Scientist: What is the starting design, and how does it sit on the target?

Colleague: It is a 124-residue nanobody against a DUF2283 domain-containing protein. Every structure and every change in binding here is a computer prediction, not a measurement.

Target sequence: MFIIRDVDYDDSYLVVDLALTGIEFKFVDGPEEDDELTVILNNKQLQRVVDVLEGRTTKSIGNYIPLPQISEREELDVCNLRSFEQHMLTLERAALGITFTPADKDLLVSFINHYLGR

Starting nanobody: QVQLVESGGSLVQPGGSLRLSCAASGRTRNLRYMGWFRQAPGKEREFVAAINVRDGSTNYADSAKGRFTLSRDNTKNTVYLQMNSLKPDDTAVYYCAASASYRSLESPEDYNYWGQGTQVTVSS

The predicted pose of the binder on its target:
């Protein structure tokens, strides 16, 4: 388990932990009345997250991962913001997300790859 | 989630000016785009203008360029559409829209949240 804090809002964060099958992502949005949503990503979804974050896709923006386990329309938006040296994960319909540093991206990618046996 | 409330729609004469406002509330920290669409009777909803809330850049439909100005008050999560040199063809219901992703700016299907609309009528 580890935590990634938002670069702009210190009371917004992502909790990353192992689930029974997959990896659990808990998006938390402060301030006083914490708002949160938890998703569990399967191996295919996790591999897609890593591929985007490591720049193996043709676009840095516009990489969406369907989350049908949440709803028909929910998608995870994964972005590399090269001009800001930042990365993003956003639950598009829920409007919950996190913007993070390259150091936190490396930690997340390492955690996912270890889970996937890479 | 995100709620959008428009205001400022009115009846104005041709050549007149009008300022629309849209206030966002709820989960606003992860909004990426806010913008305006309009729909005249019997027509499809069409793009007017949008702003990237992170970098402040704006985009305008050809029909709006030079006449409309979109701006944002970050402290209130509010966008404004200043409409000048209004023409009868600008008559429509104007809708505020917001997206929490970096999808297309101009496609209404790519916006997650919508206001109720505010009527603008340009007539003598």
């Amino acid at each position: 388990m580890f935590i990634i804090r938002d670069v702009d809002y210190d009371d917004s964060y992502l909790v990353v932990d192992l689930a029974l099958t997959g990896i659990e992502f808990k998006f938390v949005d402060g301030p006083e009345e914490d708002d949160e949503l938890t998703v569990i990503l399967n191996n295919k979804q996790l591999q897609r997250v890593v591929d985007v974050l490591e720049g193996r896709t043709t676009k840095s923006i516009g990489n969406y991962i369907p989350l049908p386990q949440i709803s028909e329309r929910e998608e995870l938006d994964v972005c590399n913001l090269r001009s800001f040296e930042q990365h993003m994960l956003t639950l598009e319909r829920a409007a919950l997300g996190i913007t993070f540093t390259p150091a936190d991206k490396d930690l997340l990618v390492s955690f996912i790859n270890h889970y996937l046996g890479r | 989630q995100v709620q959008l409330v428009e205001s400022g729609g009115s009846l104005v004469q041709p050549g007149g000016s009008l300022r629309l406002s849209c206030a966002a509330s709820g989960r606003t920290r992860n909004l990426r785009y806010m913008g305006w669409f309009r729909q005249a009777p019997g027509k499809e909803r069409e793009f007017v203008a949008a702003i990237n809330v992170r970098d402040g850049s704006t985009n305008y439909a050809d029909s709006a360029k030079g006449r409309f100005t979109l701006s944002r008050d970050n402290t209130k999560n509010t966008v404004y559409l200043q409409m000048n040199s209004l023409k009868p063809d600008d008559t429509a219901v104007y809708y505020c829209a917001a997206s929490a992703s970096y999808r297309s700016l101009e496609s209404p299907e790519d916006y997650n949240y919508w206001g109720q609309g505010t009527q603008v009528t340009v007539s003598s």

Numbering is sequential along each chain, not an antibody scheme. In CDR1, the binder's R27 and R29 form salt bridges with the target's D35 and D11, while its N30 lies along target residues A95 to G97. CDR2 reaches the target through R54. In CDR3, Y102 rests against the target's I61 and M88, and R103 pairs with the target's E75 and E92.

Scientist: The first round makes N30R and N112T. What happens?

Colleague: Predicted affinity rises, and this becomes the current lead. R30 keeps the asparagine's packing, adds salt bridges to the target's D6 and D29, and hydrogen-bonds to T99 and the G97 backbone. In CDR3, T112 hydrogen-bonds to the target's E92, which asparagine only rested against. A long, positive side chain plausibly suits those aspartates, though neither mutation is tested alone.

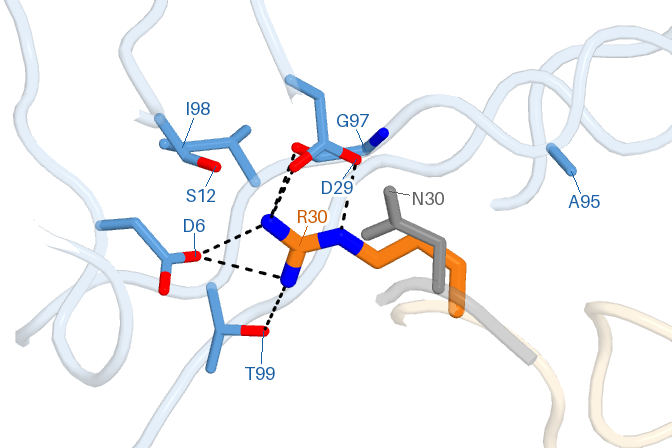
N30R near target D6, D29, G97 and T99, with the old side chain gray, the new one orange and target residues blue. Here and below, any dashes link polar atoms that lie close in one sampled model; the text goes by what most predictions agree on, which may be fewer bonds.

Scientist: What about R29I, next door in CDR1?

Colleague: Predicted affinity falls sharply. The binder's R29 packs against the target's Y9, hydrogen-bonds to S12 and bridges D11 and D29. Isoleucine can make none of those polar contacts, and the variant has no reliable docked position.

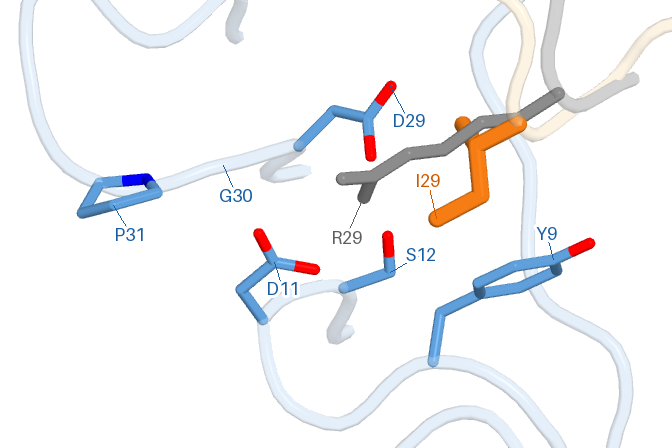
R29I with target Y9, D11, S12 and D29.

Scientist: And R103N with T112I, both in CDR3?

Colleague: Predicted affinity holds about steady, so the lead stays. N103 still touches the target's Y64 but gives up the salt bridges to E75 and E92. I112 trades a hydrogen bond to E92 for packing. Those salt bridges look dispensable, unless something else compensates.

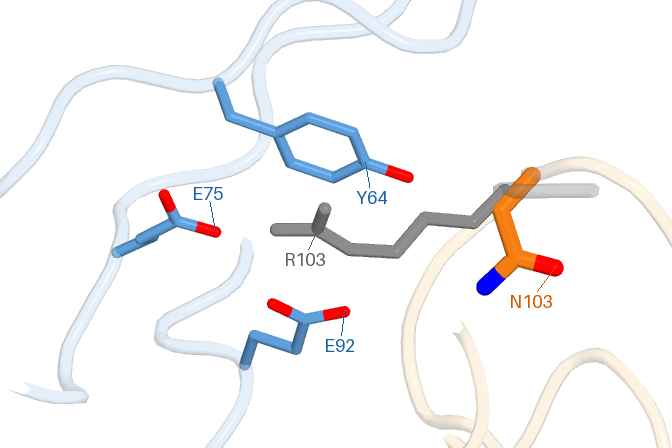
R103N with target Y64, E75 and E92.

Scientist: How does Y102R fare alongside T112N?

Colleague: There is no real change in predicted affinity. Tyrosine packs against the target's C79, L81 and M88, while arginine keeps C79 and forms a salt bridge with D77. N112 hydrogen-bonds to the target's R93 instead of E92. The gains may simply balance the losses.

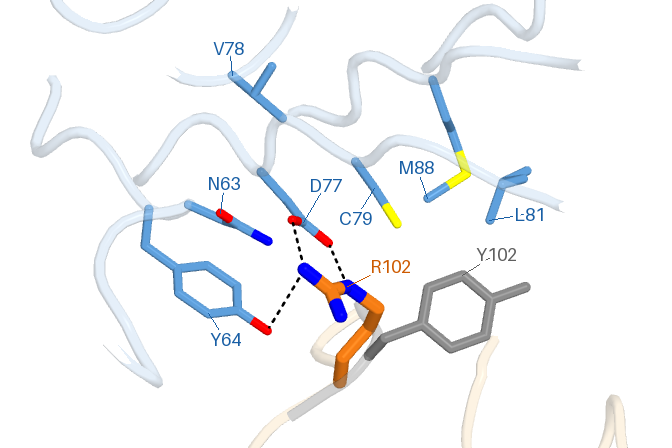
Y102R with target D77, C79, L81 and M88.

Scientist: Suppose the binder takes R29Y?

Colleague: That brings a large fall in predicted affinity, with no trustworthy pose. Tyrosine is bulky and can hydrogen-bond, but it cannot replace the salt bridges to the target's D11 and D29. Together with isoleucine, it suggests that charge matters here.

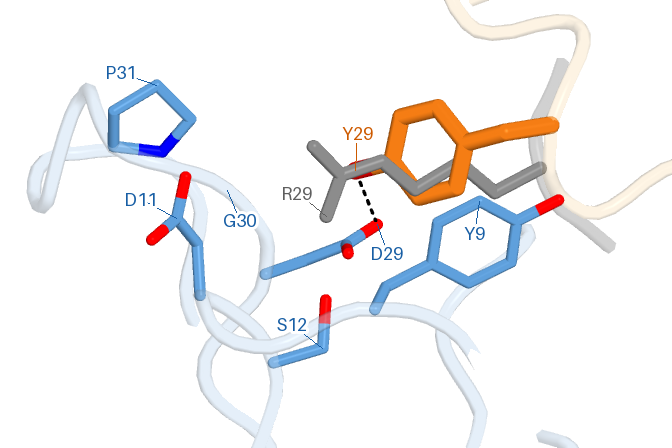
R29Y with target Y9, D11, S12 and D29.

Scientist: What does Y102F do by itself?

Colleague: It leaves predicted affinity essentially unchanged. The ring touches the target's I61 and C79 instead of C79, L81 and M88. The backbone hydrogen bond to Y64 survives and another forms to D77, so the hydroxyl seems unnecessary.

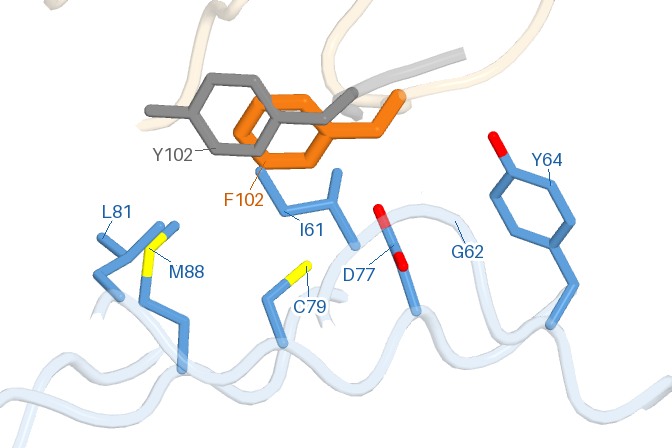
Y102F with target I61, Y64, D77 and C79.

Scientist: The next round pairs R27I with R30Y.

Colleague: Predicted affinity falls steeply, and the model cannot place the binder with confidence. R27's salt bridge to the target's D35 and R30's to D6 and D29 are impossible for these neutral replacements. Lost charge is a likely cause, but the blame cannot be divided.

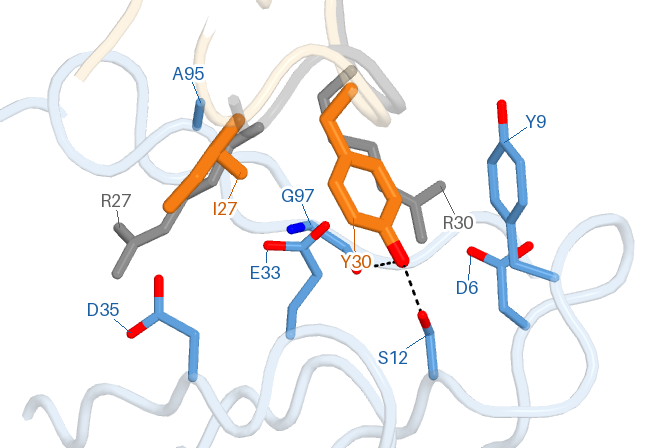
R27I and R30Y with target D6, D35, A95 and G97.

Scientist: And R27L with T112Q?

Colleague: Here predicted affinity falls a long way. Besides bridging to the target's D35, R27 hydrogen-bonds to the backbone of D34 and A94 and lies against A95 and L96. Leucine only grazes that area. Q112 packs against the target's E92 and R93 without threonine's hydrogen bond. Since other changes at 112 have been tolerated, I suspect position 27.

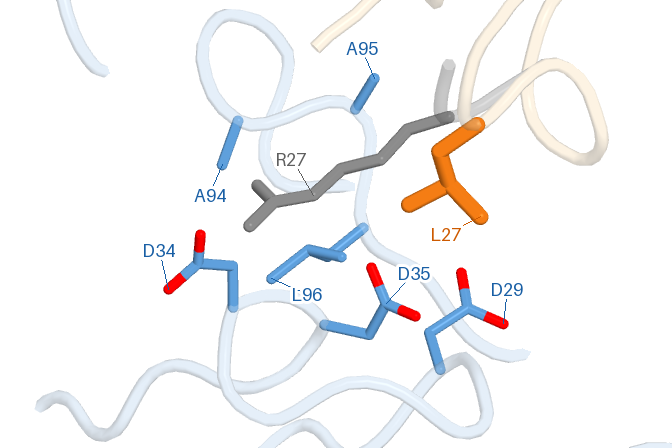
R27L with target D34, D35, A94, A95 and L96.

Scientist: What if Y102F comes with T112E?

Colleague: Predicted affinity falls. F102 again touches the target's I61 and C79, and E112 replaces the hydrogen bond to E92 with a salt bridge to R93. Y102F alone makes little difference, which points to the glutamate. Its negative charge may sit poorly near the target's E92, despite the new pairing.

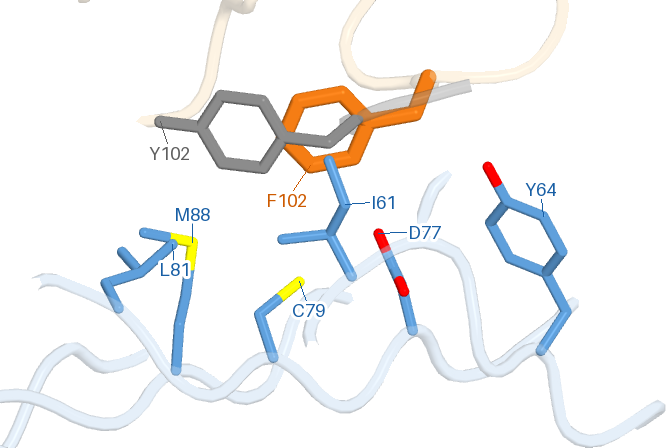
Y102F with target I61, Y64 and C79.

Scientist: How about Y102V and T112V?

Colleague: Predicted affinity stays about level, so the lead is still the first round's design. V102 loses the ring's packing but keeps the backbone hydrogen bond to the target's Y64. V112 touches only the target's R93. Neither position seems to need a particular side chain, though a new salt bridge from the binder's R27 to the target's D34 may help.

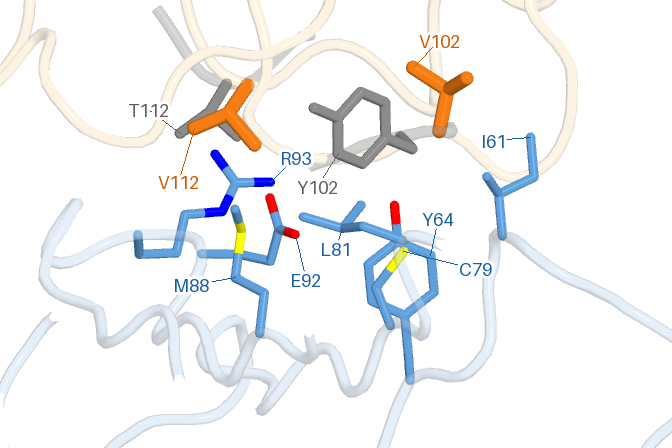
Y102V and T112V with target Y64, M88, E92 and R93.

Scientist: What comes of R54F in CDR2 with S101K in CDR3?

Colleague: A large fall in predicted affinity. F54 exchanges a hydrogen bond to the target's Q86 for packing against I61, L81 and M88. S101 hydrogen-bonds to the target's E92, whereas lysine ends up near the like-charged R93. The binder shifts, and its R27 leaves the target's D35 for D11 and D29. Repulsion may contribute, but either mutation could drive the move.

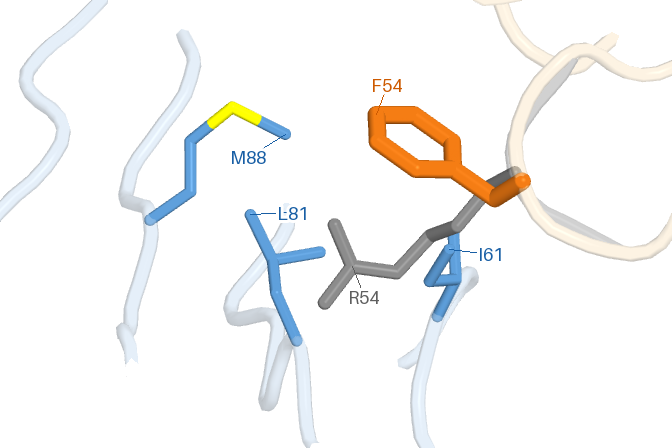
R54F with target I61, L81 and M88, the old binder laid onto the new pose.

Scientist: And R29M together with A100H?

Colleague: Predicted affinity falls heavily, and no dependable pose emerges. Methionine is long and flexible but lacks the charge to pair with the target's D11 and D29. Histidine might crowd the target's E92 and A95, where alanine sits, though the earlier rounds suggest losing R29 is enough.

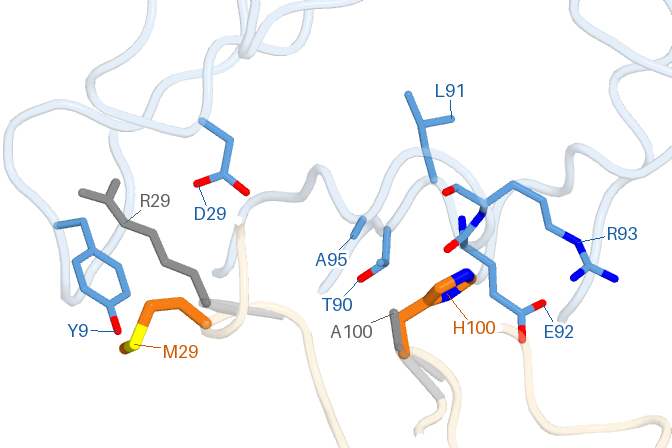
R29M and A100H with target Y9, D29, E92 and A95, the variant laid onto the earlier design's pose.

Scientist: What happens with R27F and R54V?

Colleague: Predicted affinity falls far below the lead's, with the binder's placement uncertain. Phenylalanine cannot form R27's salt bridge to the target's D35, and valine cannot make R54's hydrogen bond to Q86. This fits the other replacements of R27, although each comes with a second mutation.

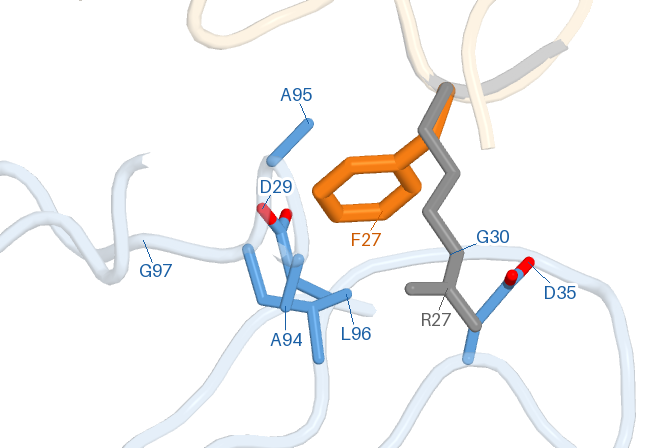
R27F with target D35, A94, A95 and L96, the variant laid onto the earlier design's pose.

Scientist: What about Y113W in CDR3?

Colleague: Predicted affinity rises, making this the current lead. Tyrosine hydrogen-bonds to the backbone of the target's E92 and R93, while tryptophan packs against R93 and A95. The binder's R54 also picks up contact with the target's L81. This mutation stands alone, so it earns the credit, probably because the broader ring covers that loop better.

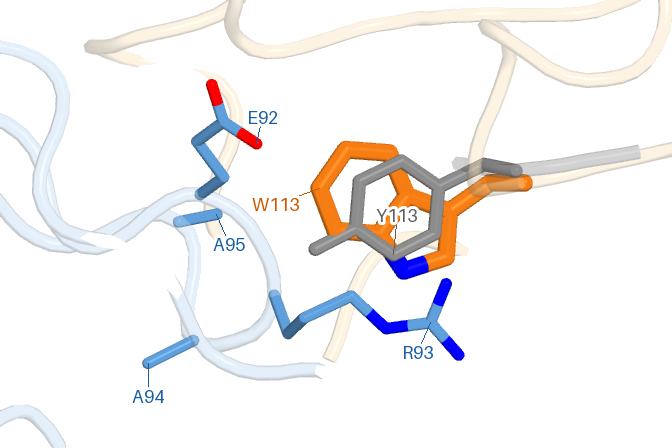
Y113W with target E92, R93, A94 and A95.

Scientist: On that lead, what do R32K in CDR1 and N52R in CDR2 do?

Colleague: Predicted affinity rises, and both are carried forward. K32 keeps arginine's hydrogen bond to the target's T90 but loses its packing against M88. Position 52 has no consistent target contact before or after. The contacts do not explain this gain.

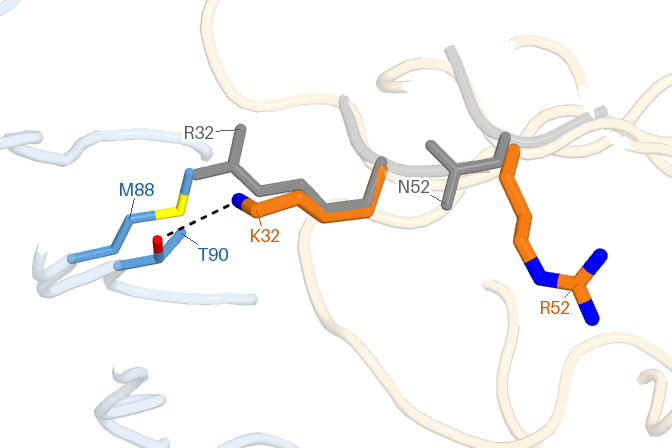
R32K and N52R, with target M88 and T90.

Scientist: Which design is best overall?

Colleague: The one carrying N30R, R32K, N52R, N112T and Y113W. Its predicted affinity is far above the starting design's, and its interface is modelled with confidence.

Final nanobody: QVQLVESGGSLVQPGGSLRLSCAASGRTRRLKYMGWFRQAPGKEREFVAAIRVRDGSTNYADSAKGRFTLSRDNTKNTVYLQMNSLKPDDTAVYYCAASASYRSLESPEDYTWWGQGTQVTVSS

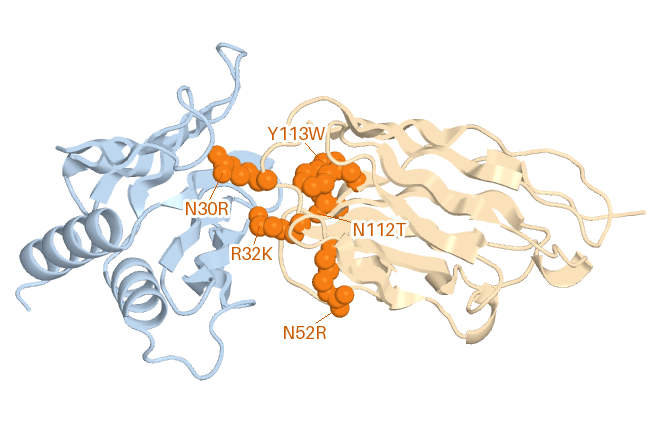
The final complex, with the target pale blue, the binder pale orange and side chains that differ from the start as orange spheres.

Scientist: So what does this target want from a binder?

Colleague: The predictions favor positive charge in CDR1, with binder arginines at 27, 29 and 30 facing the target's D35, D11, D6 and D29. The evidence is cleanest at 29. They also favor tryptophan at binder position 113, against the target's R93 and A95, and K32 with R52 as a pair. Binder positions 102, 103 and 112 are more forgiving, though glutamate at 112 appears unwelcome. The small residues at 100 and 101 and the arginine at 54 are safest kept, although their replacements are never tested alone. Above all, the predictions argue against trading the arginines at 27, 29 and 30 for hydrophobic or aromatic side chains.